Designing a minibinder against the DNA-binding protein HU-beta

The target is HU-beta, a small bacterial protein that binds and bends DNA. Its site is a broad, mostly hydrophobic surface formed by helices and strands, with lysine and arginine side chains around it.

Target sequence: MNKSHLIRAVSEKTDISKIKAGFVIDAITDAVTQSLASGDDVKITGFGTFEVKTRAERPGRNPKTGEAMTIPAARVPAFRAGKGLKEAVR

The starting binder, 66 residues long: MTKREQLEWDIGLLAFGMQVFARLAREAREAGDTEEAEKYARARDVTRDFLLATIEALEEEIEKEQ

Predicted starting complex, target first:
């Protein structure tokens, strides 16, 4: 989902201006990002948890040279979805 | 980010957005601003529709991996 797409849809269907819709949607994104940067998970009850996960180091290839290389471990933001998402929405 | 990971991320943001718009609607009603409350309730409904569509897309993506 593109954030701009959500902003436009909300504005078109609700009489909420794009500026106000964008402010709310940006605040949500910023709140999640800031919490994860501080080392805190964000639990969305009934849906899952925003967390930082570790992507393991793995073998790969340098795309410019074709040489074998190690792709380093990384910490990445993710959302770990819970079970029964459709039921949670209803 | 894989396609599955992107869909999961979007589900999280949409779920959070749904809860925020629902709270804004509730707060507007408590303040007596019925028109503003209805606008936020519709925003929650739009967000919910996007969330349902994204959940369906995730289910389809999981089936492809099997």
């Amino acid at each position: 989902m593109n954030k701009s797409h959500l902003i436009r849809a909300v504005s078109e269907k609700t009489d909420i201006s794009k500026i106000k819709a964008g402010f709310v949607i940006d605040a949500i994104t910023d709140a999640v990002t800031q919490s994860l940067a501080s080392g805190d998970d964000v639990k969305i009850t009934g849906f899952g948890t925003f967390e930082v996960k570790t992507r393991a180091e793995r073998p790969g290839r340098n795309p410019k040279t074709g040489e074998a290389m190690t792709i380093p471990a990384a910490r990445v933001p993710a959302f770990r979805a819970g079970k029964g998402l459709k039921e949670a929405v209803r | 980010m894989t396609k599955r990971e992107q869909l999961e991320w979007d589900i999280g943001l949409l779920a959070f957005g749904m809860q925020v718009f629902a709270r804004l609607a509730r707060e507007a009603r408590e303040a007596g601003d019925t028109e503003e409350a209805e606008k936020y309730a519709r925003a929650r409904d739009v967000t919910r529709d996007f969330l349902l569509a994204t959940i369906e897309a995730l289910e389809e993506e999981i089936e492809k991996e099997q």

Two binder helices cover the site. On the first, W9 and L13 lie against target F50, while F16 meets target I28, V32 and I44. The second runs from target I16, past L6, to L85, K86 and V89 near the target's C-terminus.

All structures here are computer models, and every effect on binding is predicted from them rather than measured. Each trial makes one replacement in the parent sequence, meaning the best binder so far.

1. D to L at position 10 is predicted to diminish binding greatly. In the first helix, binder D10 rests against target M1 and hydrogen-bonds to its backbone. A leucine side chain cannot make that bond, and the variant cannot be placed reliably on the target, which suggests that the aspartate is a polar anchor.

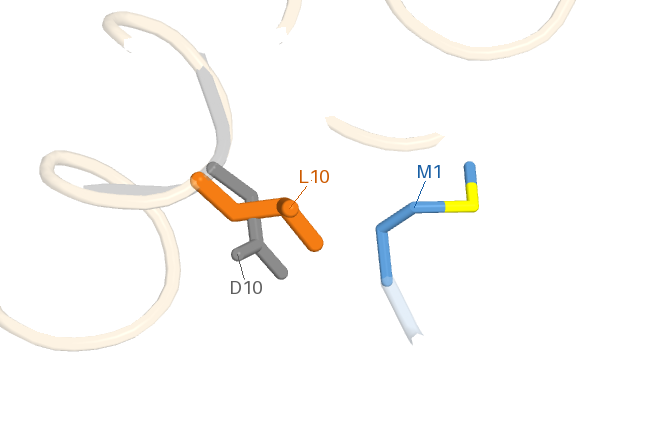
D to L at position 10, overlaid on the parent's pose, with the old side chain gray, the new one orange and target M1 blue. Throughout, dashed lines are the polar contacts of just the one model drawn; only those that persist from model to model count as bonds in the text.

2. With T to F at position 47, the modelled interaction gets stronger. The threonine, in the second helix, only grazes target L6 and V10, whereas phenylalanine packs against both and reaches I25. Binder M18 also gains contact with target F47, and binder F50 with target H5. The ring probably fills a hydrophobic space that threonine leaves open. This variant becomes the parent sequence.

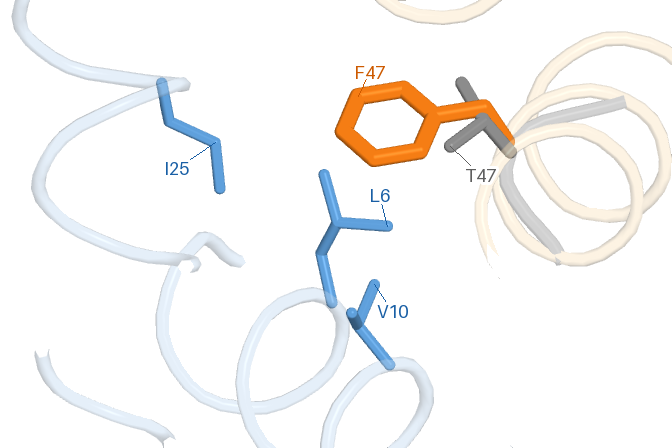
T to F at position 47, with target L6, V10 and I25.

3. R to E at position 23 leaves the ranking about unchanged. Neither side chain keeps a contact with the target from this first-helix position, which may be why reversing the charge matters so little. The parent sequence keeps R23.

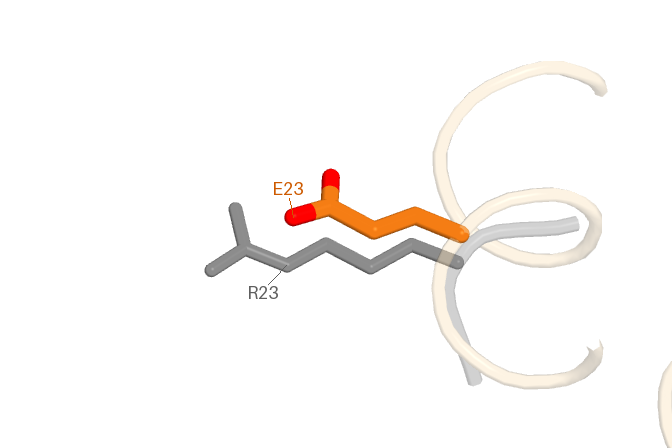
R to E at position 23, with no target residue close enough to draw.

4. D to E at position 45 is computed to be favorable. Neither acid, in the second helix, has a lasting contact with the target. Nearby, binder R48 gains a hydrogen bond to the backbone of target R90, while binder M18 and E56 lose their packing against target F47 and K86, respectively. The benefit may be indirect, since glutamate suits a helix better than aspartate and could help orient R48. The replacement is carried forward.

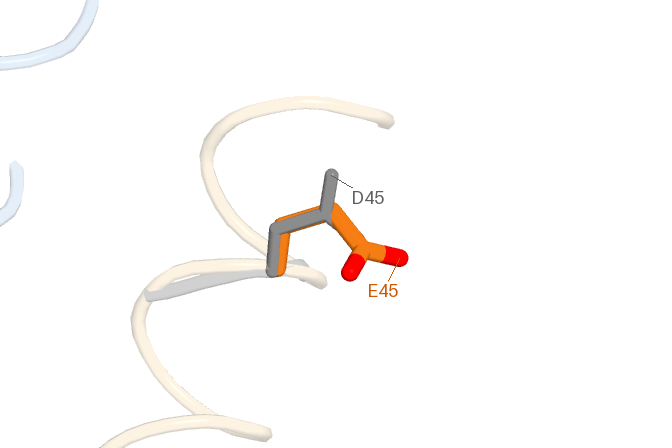
D to E at position 45, with no target residue near enough to show.

5. The variant with F to I at position 21 ranks higher. Phenylalanine on the first helix touches target V24, and isoleucine has no steady partner. Elsewhere, binder E8 now meets target A81, binder F16 reaches target A31 and binder F47 reaches target I28, although binder K39 leaves target D15. Removing the ring may let the surrounding interface settle more closely. This becomes the parent sequence.

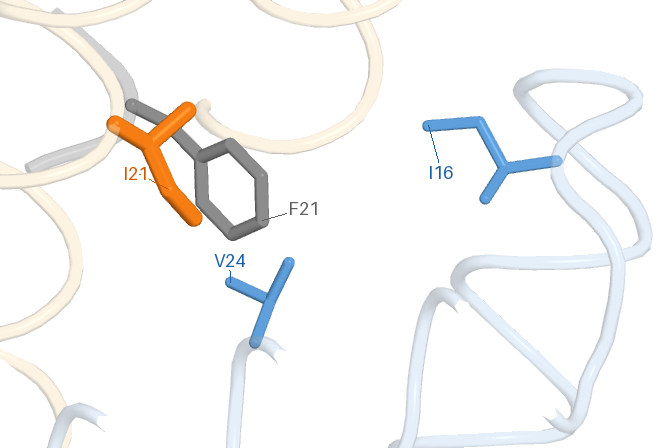
F to I at position 21, with target I16 and V24.

6. F to W at position 16 is computed to be roughly neutral. Tryptophan keeps the packing against target I28, V32 and I44, gives up A31 and adds a hydrogen bond to the I28 backbone. This hydrophobic patch seems to accept a larger ring without rewarding it, and F16 stays.

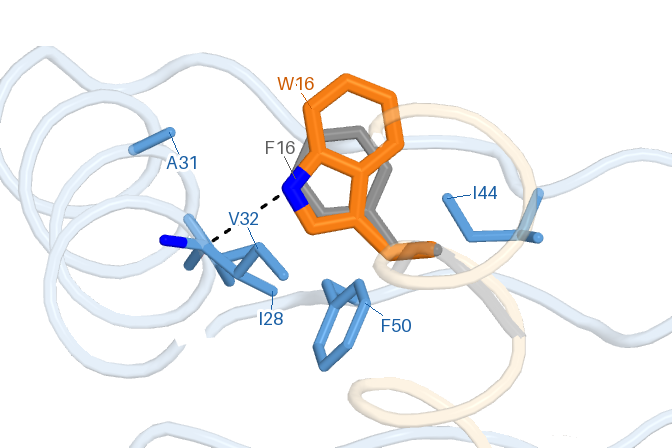
F to W at position 16, with target I28, A31, V32, I44 and F50.

7. After E to G at position 8, the modelled interaction gets much weaker. Glutamate lies against target A81, while glycine merely brushes target F79. Binder R48 also loses its hold on target V89 and R90, and new contacts, such as binder F16 with target V42, do not compensate. Glycine probably both removes useful surface and loosens the first helix.

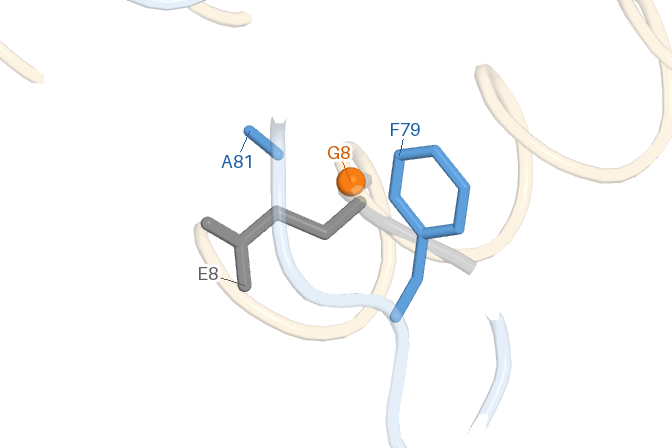
E to G at position 8, with target F79 and A81.

8. L to V at position 58 ranks far lower. Leucine, late in the second helix, touches target L85 only lightly, and valine has no stable contact, though binder I11 picks up packing against L85. These contacts do not explain so large a drop. Valine's poorer fit to helical structure is one possible cause.

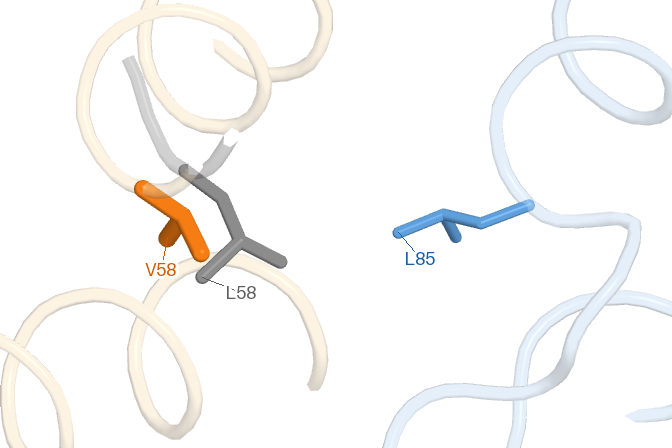
L to V at position 58, beside target L85.

9. R to E at position 48 is computed to be unfavorable. From the second helix, arginine lies along target V89 and R90 and hydrogen-bonds to the R90 backbone. Glutamate retains only V89. It cannot donate that hydrogen bond, and because R90 ends the modelled chain, the terminal carboxylate may also repel it.

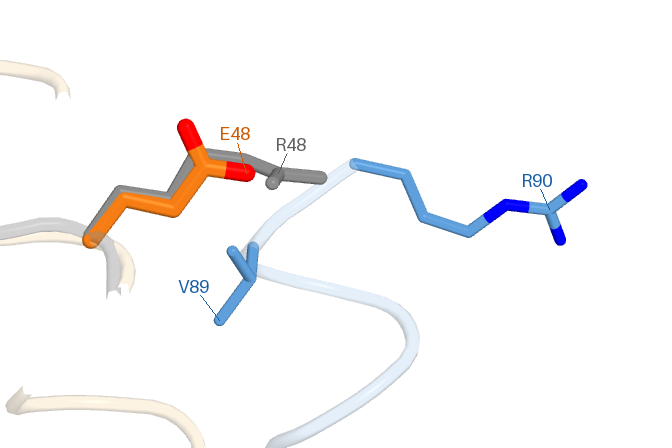
R to E at position 48, with target V89 and R90.

10. F to Y at position 16 makes little difference to predicted binding. Tyrosine still sits against target I28, V32 and I44, losing only A31. All three aromatic residues fare alike here, so the shared ring packing is probably what counts. The parent sequence is unchanged.

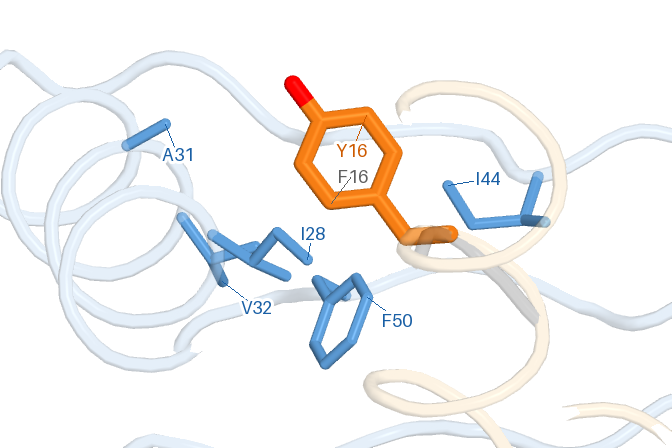
F to Y at position 16, with target I28, A31, V32, I44 and F50.

11. G to Q at position 12 is predicted to diminish binding sharply. The glycine lies where the first helix passes over the target's strands, just touching I44, F50 and F79. With glutamine, no dependable bound arrangement emerges. The likely reason is that the helix approaches too closely to leave room for a long polar side chain.

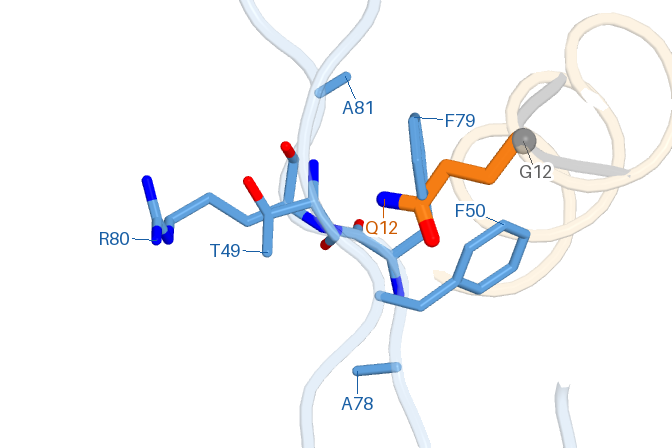
G to Q at position 12, overlaid on the parent's pose, with target T49, F50 and A78 to A81.

12. With R to D at position 42, the modelled interaction stays about as strong. Aspartate loses arginine's hydrogen bond to the backbone of target K13 but still contacts T14. That bond from the second helix appears to contribute little on balance. The replacement is not kept.

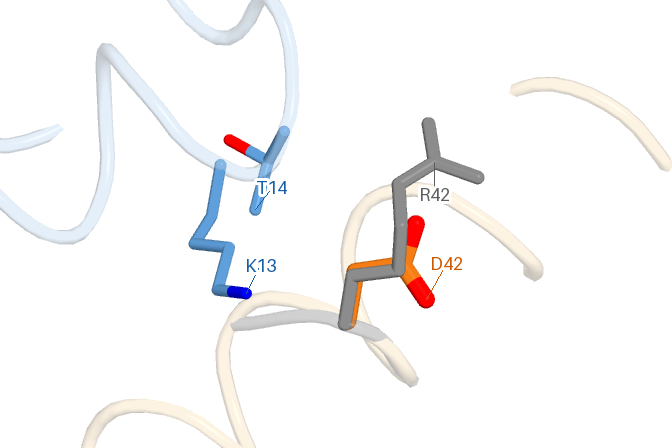
R to D at position 42, with target K13 and T14.

13. I to T at position 55 is computed to be strongly unfavorable. Isoleucine on the second helix covers target L85 and K86, but threonine reaches only L85. Binder R48 stops packing against target V89 and R90, despite a new hydrogen bond to the V89 backbone, and binder E8 loses target A81. A smaller, more polar residue probably seats the target's last helix less well.

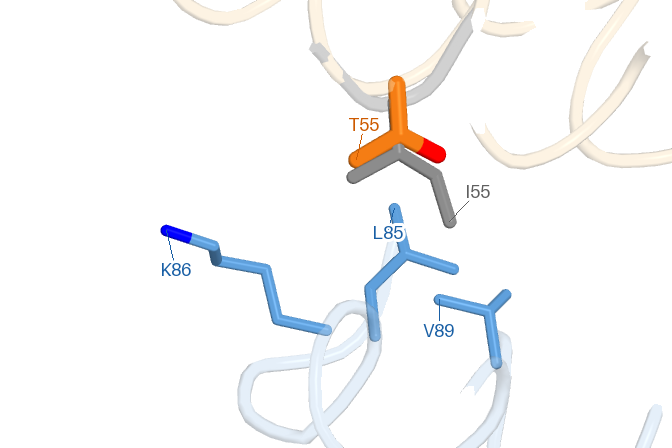
I to T at position 55, with target L85, K86 and V89.

14. E to V at position 59 makes the modelled interaction much weaker. Glutamate, near the end of the second helix, forms a salt bridge with target K86, and valine trades this for packing against target V89. Binder R48 loses its V89 contact and its hydrogen bond to target R90, and binder E8 leaves target A81. Hydrophobic contact seems a poor substitute for the charge pair.

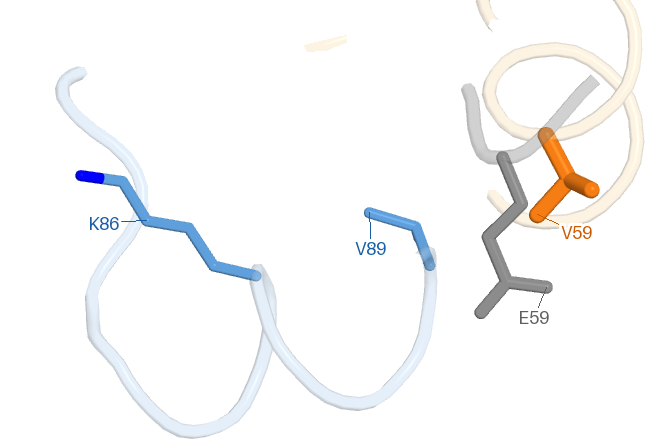
E to V at position 59, with target K86 and V89.

15. E to Q at position 59 ranks lower than the parent sequence. Like valine, glutamine gives up the salt bridge to target K86 and moves onto target V89, with the same losses at binder E8 and R48. Because glutamine nearly matches glutamate in shape, the charge appears to matter. Its polarity and better helix compatibility may explain why it costs less than valine.

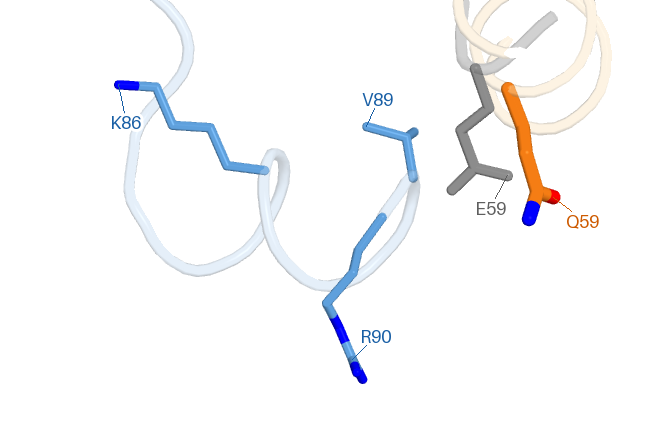
E to Q at position 59, with target K86, V89 and R90.

16. L to I at position 13 ranks about level with the parent sequence. Both isomers reach from the first helix to target F50, so this hydrophobic contact seems to tolerate either branching pattern. L13 is retained.

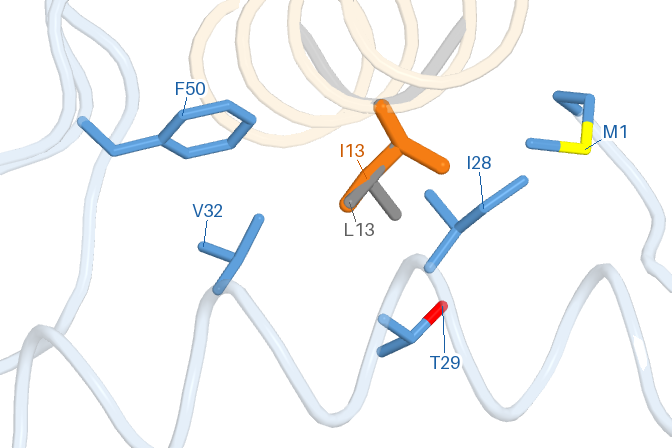
L to I at position 13, with target M1, I28, T29, V32 and F50.

17. A to S at position 43 is predicted to diminish binding. Alanine on the second helix skims target V10 and T14, and serine does the same while also brushing I16. These faint contacts offer no clear explanation. A hydroxyl may be poorly suited to this mostly nonpolar spot, or serine may weaken the helix.

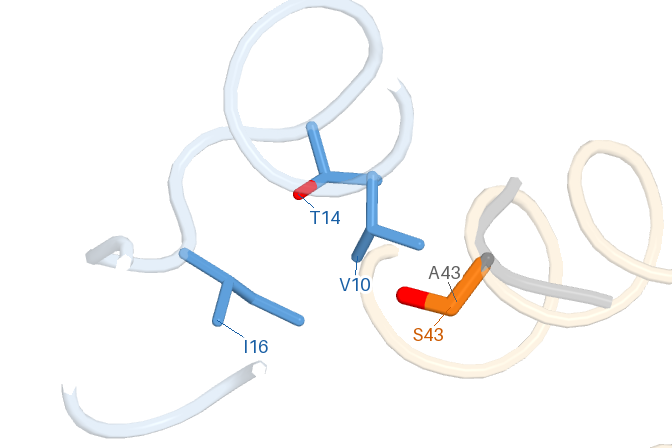
A to S at position 43, with target V10, T14 and I16.

The best design is the parent sequence formed in trial 5, which combines T to F at position 47, D to E at position 45 and F to I at position 21. It ranks far higher than the starting binder, and its interface is predicted with confidence.

Final sequence: MTKREQLEWDIGLLAFGMQVIARLAREAREAGDTEEAEKYARAREVFRDFLLATIEALEEEIEKEQ

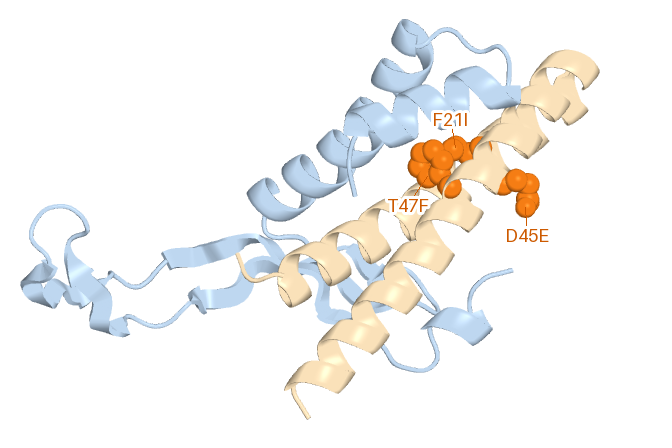
The whole final complex, with the target pale blue, the binder pale orange and the side chains that differ from the start as orange spheres.

Against HU-beta, the predictions favor a hydrophobic core held by a few polar anchors. In the core, they favor a large nonpolar residue such as phenylalanine at binder position 47, facing target L6, V10, I25 and I28, and isoleucine at 55 against target L85. Any of the three aromatic residues serves at 16, as does leucine or isoleucine at 13. Binder W9, L14, V46, F50 and L51 also line the interface but are untested.

The favored anchors are binder D10 at the backbone of target M1, binder R48 at the backbone of target R90, and a negative charge at 59 opposite target K86. Charge reversal is tolerated at binder positions 23 and 42.

Positions with little direct contact matter too: the predictions prefer binder G12, I21, A43, E45 and L58. They disfavor a long side chain at 12, glycine in place of E8, valine at 58, small hydroxyl-bearing residues at 43 and 55, and the loss of any of the polar anchors.